Engineer: The target is a CHHC U11-48K-type domain-containing protein from Diploscapter pachys, possibly just one domain of it, and the design is a 91-residue minibinder.

Target: MDKRGPSNVKRVAKKPLKCPCPYKCGKEMPPLQFLTHLTHCRRNYVRKNPHDIVKCPYNSTHCITTVEFELHARMCAPSAERSITTT

Starting design: SPFLYELEIMMLYFIMLLMSPEDREIIEELKKAVEKAVKKYGSEGDFEKMKEAILSDFEKILKENGKSEEEVKELVEDFREAYDKIIKFLQ

Backbone model:
């Protein structure tokens, strides 16, 4: 039987669960729901803006909308960027 | 394939959303495991083999980096649930 994390589990200290959608759909949601929502918004955006695609500088197999580029860069960049303070 | 792209991206993002910022080196190893599995199994659409490869690597990485057995089980199950839901969503 799975143990919830009722005690001082490190996951409690992780970042807030809600992430604003970069496509400005006005929705905030928990992480897994955010990912499925983000994918839906991306599909809609690409349908309306099919030429707004660039390649990821960290992995050239990733084709990203310019709207999502900043989010993707934060997620895909190597964590060697230790000076992540307030940028 | 849009399916493979979306699967890889969603898994990479989920790692970043689930793991603590303190686990930077672990996070990078987890990301590499996802990218490797997509490259190896993605062209033939072996998503069940891809799933098991990812989760097996995740378990090994977490154990080798000092996570307790119970913490490893919790994280791997979170990743399993995420993978299964992502696959169902993308289908």

How does the binder sit?

Analyst: Every structure and effect on binding here comes from computational prediction, not measurement. The binder's first helix lies across the target: its Tyr5 and Ile9 meet target His62, its Glu6 forms a salt bridge with target Arg43, and its Tyr13 hydrogen-bonds to target Glu68 and His72. Binder helix 2 reaches the target loop around Ser79, while helix 4 rests against target Leu32, Thr36 and Thr39.

Engineer: The first trial is K67F, in a binder loop. What happens?

Analyst: Predicted binding is essentially unchanged. Neither lysine nor phenylalanine keeps a lasting contact with the target there, so the new ring has little to work with. The starting design remains the current lead.

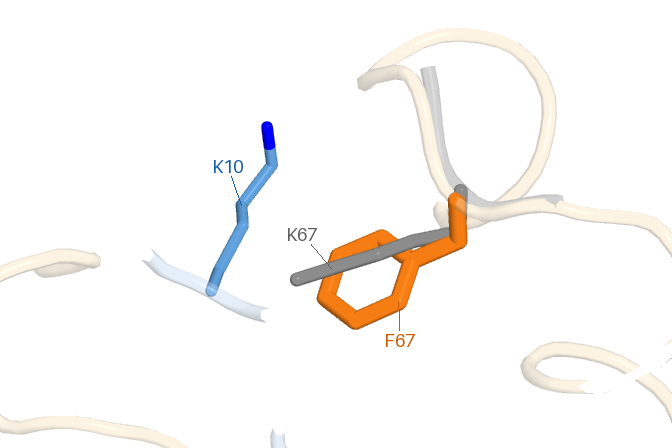
K67F near target Lys10, with the old side chain gray, the new one orange and target residues blue. Here and below, any dashes link polar atoms that lie close in one sampled model; the discussion ignores those that don't recur across predictions.

Engineer: What about L90F, in helix 4?

Analyst: It ranks far worse. Binder Leu90 only grazes target Arg43, and with phenylalanine the complex has no reliable arrangement. The larger ring may not fit these surroundings.

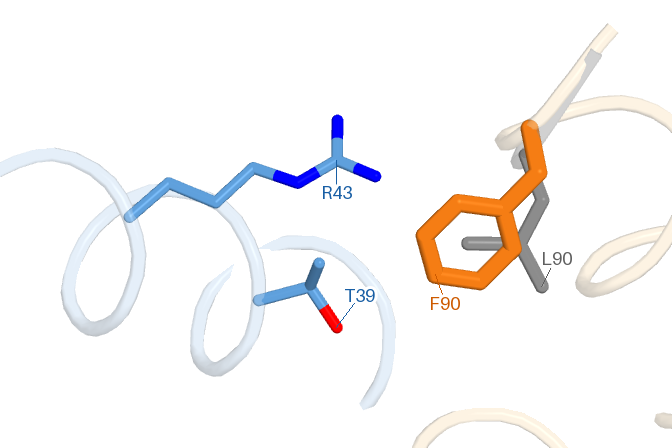
L90F with target Thr39 and Arg43.

Engineer: And A82K, in the same helix?

Analyst: That is predicted to diminish binding. Both side chains just brush target Leu32, but binder Lys85 loses its contact with that leucine. A long, charged residue may be an awkward neighbor for this hydrophobic spot.

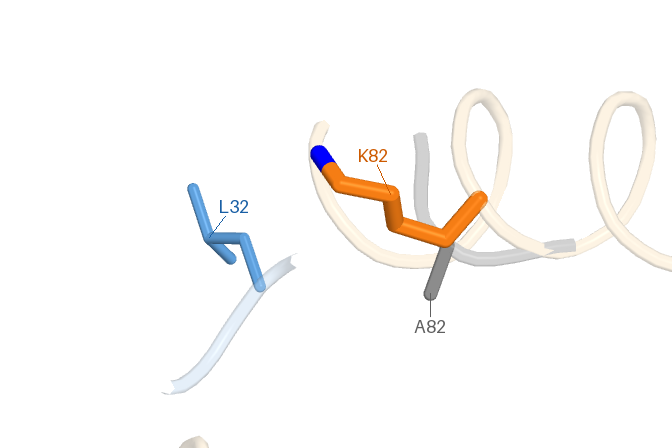
A82K beside target Leu32.

Engineer: How do E8L and F14A in helix 1 fare, together with P21L in a loop?

Analyst: The variant is a much poorer predicted binder, with no dependable placement. Binder Glu8 can no longer hydrogen-bond to target His62, and the Phe14 ring that covered target Leu32 and Leu35 is gone. Binder Pro21 had no steady contact. Losing hydrophobic cover is a plausible cause, but the three effects can't be separated.

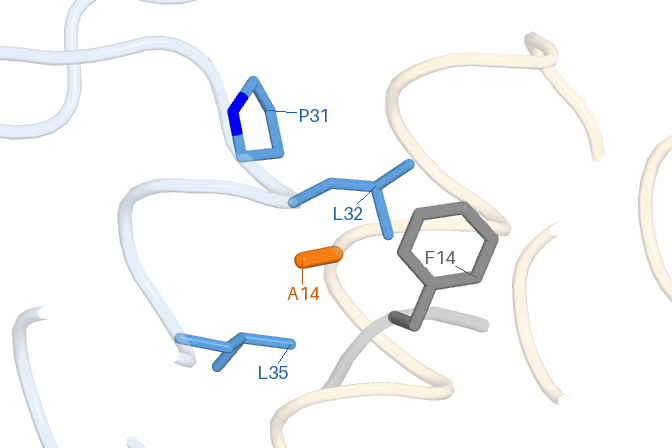
F14A with target Pro31, Leu32 and Leu35.

Engineer: Next come Y5F and I9N in helix 1, with E77D in helix 4.

Analyst: Predicted binding is sharply reduced, and the pose becomes uncertain. In the current lead, binder Tyr5 hydrogen-bonds to the backbone of target Cys63, and binder Ile9 lies against target His62 and His72. Phenylalanine lacks the hydroxyl and asparagine is polar, so either could matter. Binder Glu77 is off the interface.

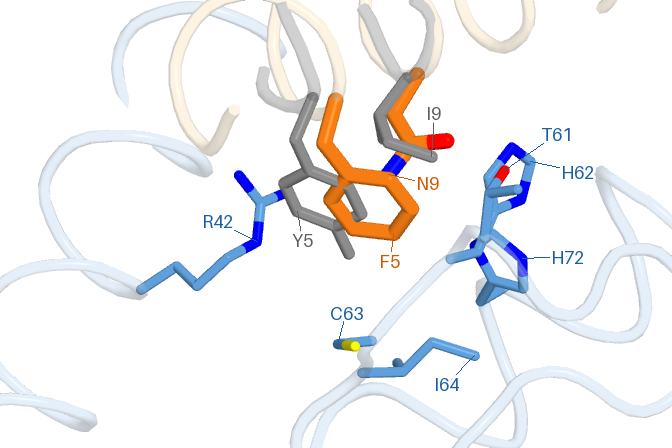
Y5F and I9N laid onto the earlier pose, with target His62, Cys63 and His72.

Engineer: What does M16A do in helix 1?

Analyst: It is predicted to boost binding and becomes the current lead. Alanine still touches target Met75, as methionine did. A smaller side chain may let the helix settle more comfortably, though the contacts don't explain the gain, and a few elsewhere disappear.

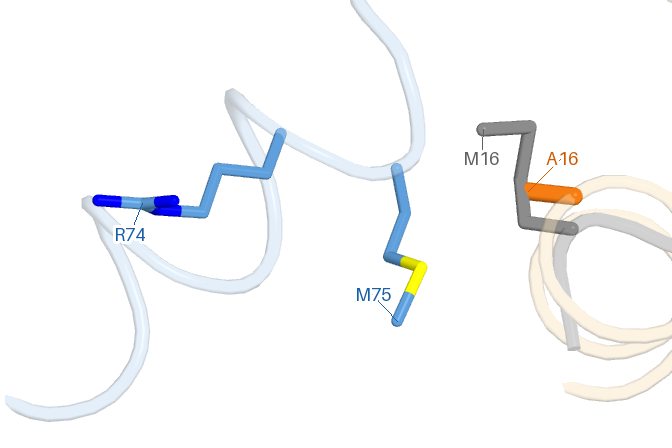
M16A with target Arg74 and Met75.

Engineer: Now L12F and A16V in helix 1, plus E81D in helix 4?

Analyst: This set ranks worse than the current lead. Binder Leu12 only skimmed target His62, whereas phenylalanine presses against it and target Cys76. Binder Val16 keeps the contact with target Met75, and Asp81 loses a faint one with target Lys14. The added bulk may crowd the interface, but no substitution is isolated.

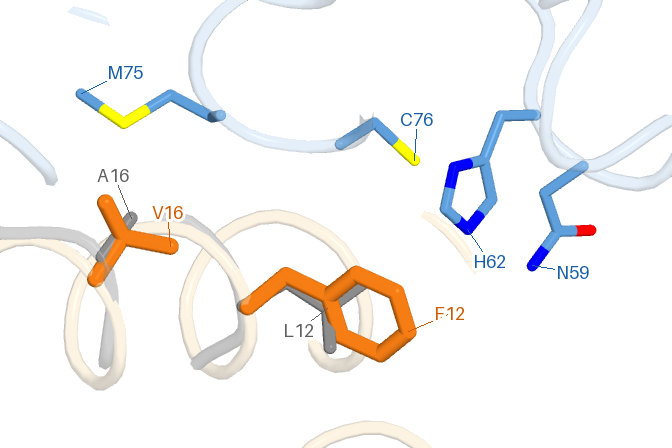
L12F and A16V with target His62, Met75 and Cys76.

Engineer: How about Y13R, in helix 1?

Analyst: It is expected to be a much weaker binder. The tyrosine nestles among target Leu35, Leu38, His72 and Met75, with hydrogen bonds to Glu68 and His72. Arginine keeps Leu35 and forms a salt bridge with Glu68, but brings positive charge near target Arg42, and the binder shifts. An ion pair apparently can't replace the ring's fit.

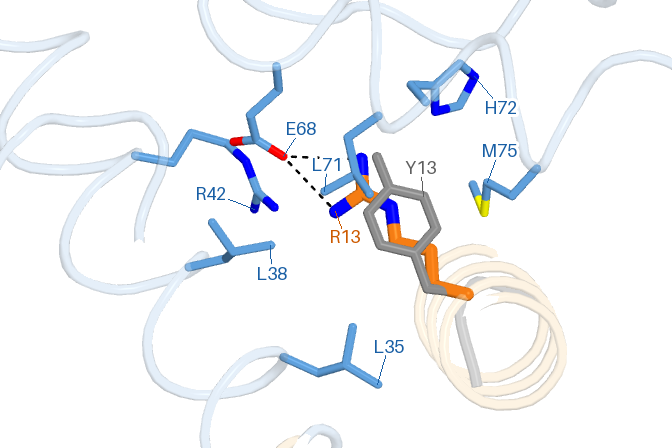
Y13R with target Leu35, Leu38, Arg42, Glu68 and His72.

Engineer: And Y5R, E6K and F14L, all in that helix?

Analyst: Together they rank far worse. The binder moves, and its Arg5 meets target Thr61 in place of His62 and Cys63. Binder Lys6 turns the salt bridge with target Arg43 into a meeting of like charges. Binder Leu14 holds target Leu35 but gives up Pro31 and Leu32. Any of these could contribute.

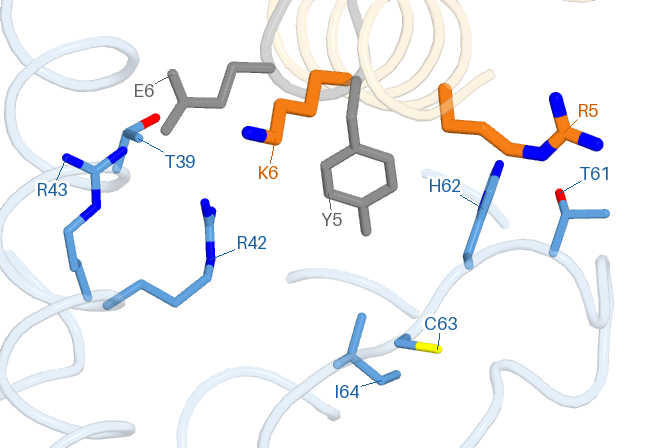
Y5R and E6K with target Arg43, Thr61, His62 and Cys63.

Engineer: What follows from Y13N and L18M in helix 1, with E81R in helix 4?

Analyst: Predicted binding is reduced. In a shifted pose, binder Asn13 retains only target Leu38 and loses both hydrogen bonds. Binder Met18 gains target Lys15 and Pro31, and binder Arg81 reaches target Leu32. These additions may fail to make up for the missing tyrosine.

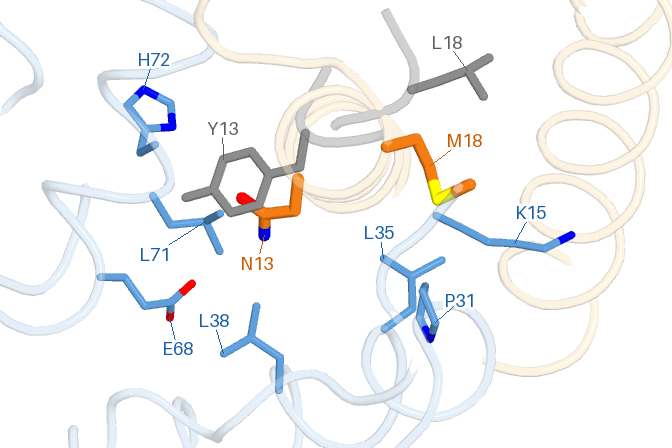
Y13N and L18M with target Lys15, Pro31, Leu38 and Glu68.

Engineer: Then V72A, I86F and L90F, all in helix 4?

Analyst: Predicted binding is greatly improved, making this the current lead. The pose changes, and binder Phe90 lies along target Thr36, Thr39, His40 and Arg43, with its backbone hydrogen-bonded to Arg43. Binder position 86 moves from target Leu32 to Thr39, while position 72 stays off the interface. The two rings seem to offer a broad surface for this target helix. L90F alone ranked far worse in the starting design, so its value appears to depend on the accompanying substitutions, possibly including M16A.

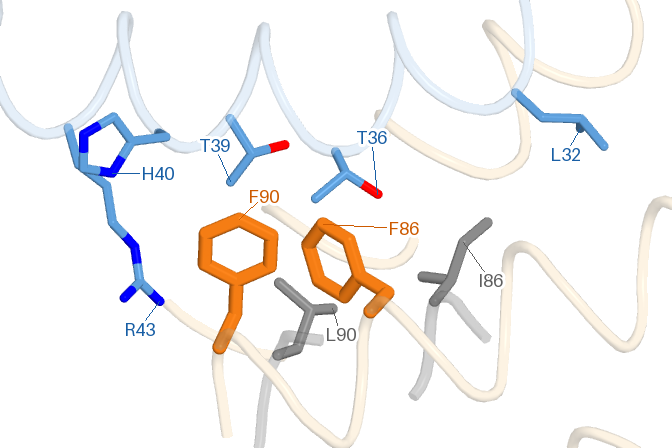
L90F and I86F with target Thr36, Thr39, His40 and Arg43.

Engineer: What about E28V in helix 2, with D78F and F86H in helix 4?

Analyst: They are predicted to diminish binding greatly, leaving no trustworthy pose. In the current lead, binder Glu28 brushes target Pro78, Asp78 rests on target Leu32, and Phe86 on target Thr39. A bulky ring at 78 or a more polar one at 86 could unsettle helix 4, but the cause is unresolved.

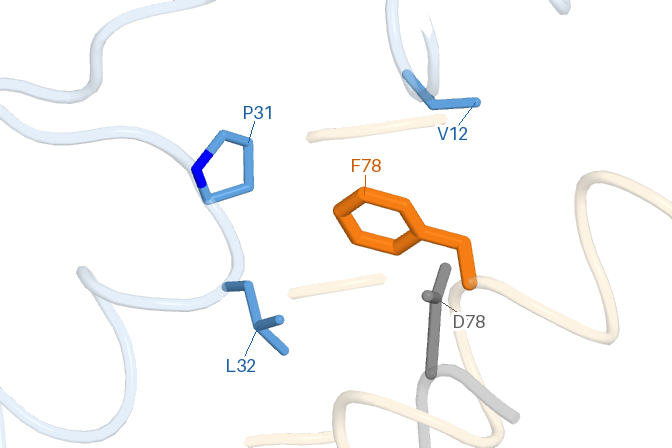
D78F with target Val12, Pro31 and Leu32.

Engineer: How does L12V fare in helix 1?

Analyst: It is a far poorer predicted binder. Leucine reaches target Cys76, while the shorter valine hardly meets target Met75. The binder shifts, parting its Phe86 from target Thr39 and its Phe90 from target Thr36. Leucine's shape may help seat both helices.

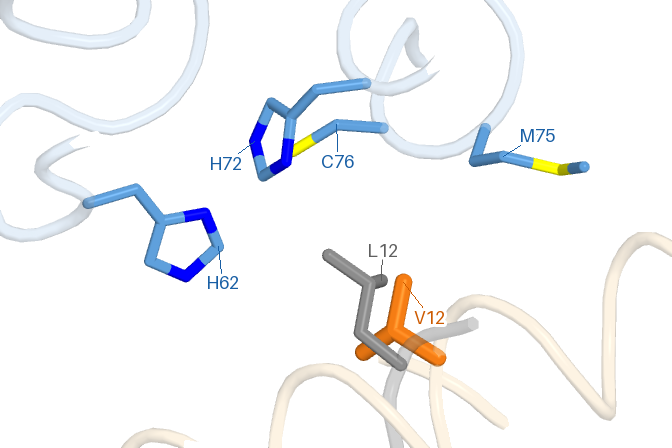
L12V with target His62, His72, Met75 and Cys76.

Engineer: And Y13Q, next door?

Analyst: Predicted binding is reduced by a wide margin. Glutamine hydrogen-bonds to target Arg42 and Glu68 and still touches Met75, but loses Leu38 and His72. As with arginine, keeping a link to Glu68 seems insufficient without the aromatic ring.

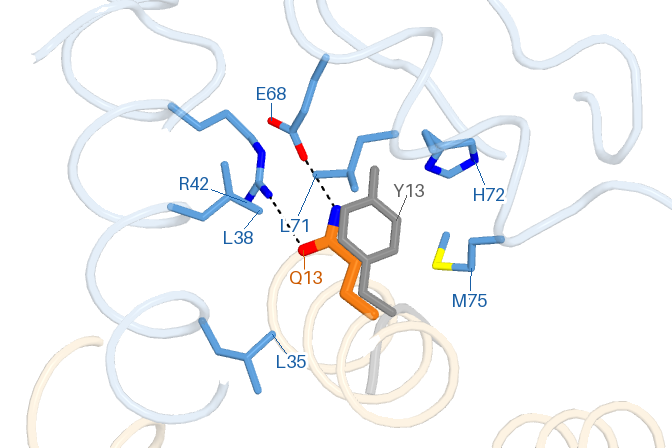
Y13Q with target Leu38, Arg42, Glu68, His72 and Met75.

Engineer: What does E22D do, in a binder loop?

Analyst: It ranks worse. Neither acidic side chain makes a steady contact with the target, so the interface offers no clear explanation.

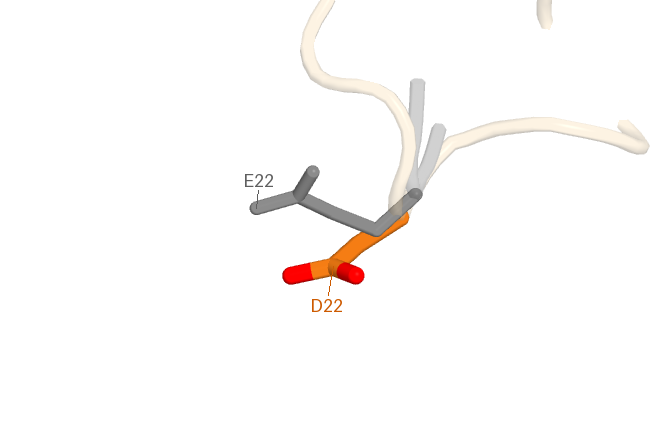
E22D, with no target residue close enough to draw.

Engineer: And E28Q, in helix 2?

Analyst: That variant is expected to be a much weaker binder. Glutamate grazes target Pro78, and glutamine grazes Pro78 and Ser79. Yet the pose shifts, separating binder Met10 from target Leu35 and binder Asp78 from target Leu32. The negative charge may help position the binder, though such light contacts can't establish that.

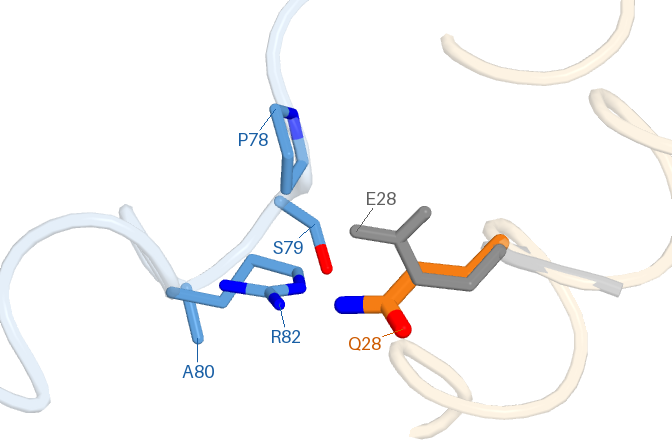
E28Q with target Pro78, Ser79 and Arg82.

Engineer: How about F3Y, near the start of helix 1?

Analyst: It ranks far worse. Either ring only skims target Arg43, but binder Ile9 loses target His62 and binder Phe90 loses target Thr36. The added hydroxyl may disturb the helices indirectly, since its own contacts don't account for the drop.

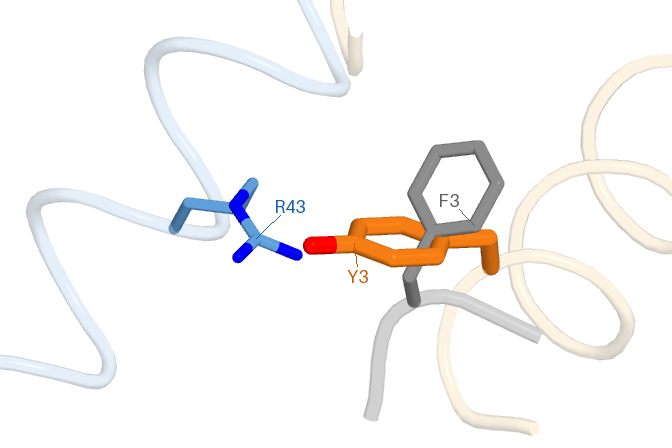
F3Y beside target Arg43.

Engineer: What happens with R24N, in helix 2?

Analyst: Predicted binding is about the same, and the current lead stays. Asparagine keeps the contact with target Ser79 but gives up arginine's salt bridge to target Glu81, suggesting that this pair contributes little.

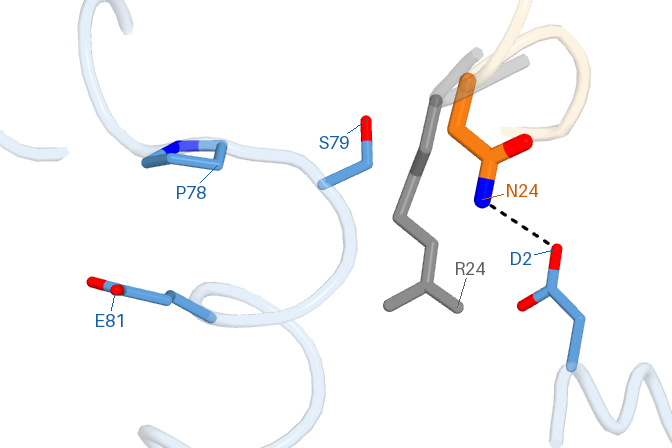
R24N with target Pro78, Ser79 and Glu81.

Engineer: Which design is best overall?

Analyst: The one carrying M16A, V72A, I86F and L90F. It ranks far better than the start, and its predicted interface is confident.

Final design: SPFLYELEIMMLYFIALLMSPEDREIIEELKKAVEKAVKKYGSEGDFEKMKEAILSDFEKILKENGKSEEEAKELVEDFREAYDKFIKFFQ

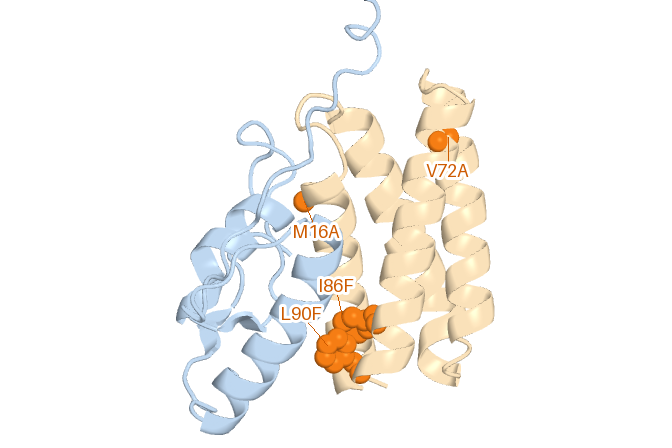
The final complex, with the target pale blue, the binder pale orange and the changed side chains as orange spheres.

Engineer: So what does this target want from a binder?

Analyst: The predictions favor two helices with closely fitted nonpolar surfaces and a few polar anchors. In helix 1, the clearest preference is Tyr13, whose ring meets target Leu38, His72 and Met75 while its hydroxyl can bond to Glu68 and His72. They also favor leucine at binder position 12 and a small alanine at 16, facing target Cys76 and Met75. Binder Tyr5 and Ile9 at target His62, an acidic residue at 6 opposite target Arg43, and Phe14 over target Leu32 and Leu35 look worth keeping, though they were only changed in groups. In helix 4, the predictions favor Phe86 and Phe90, introduced together with Ala72, with the rings along the target helix from Thr36 to Arg43.

They disfavor flexible polar replacements for binder Tyr13, valine at 12, lysine at 82 and, probably, positive charge near target Arg42 and Arg43. Even conservative substitutions at binder Phe3, Glu22 and Glu28 reduce predicted binding, so a residue with little target contact is not necessarily free to change.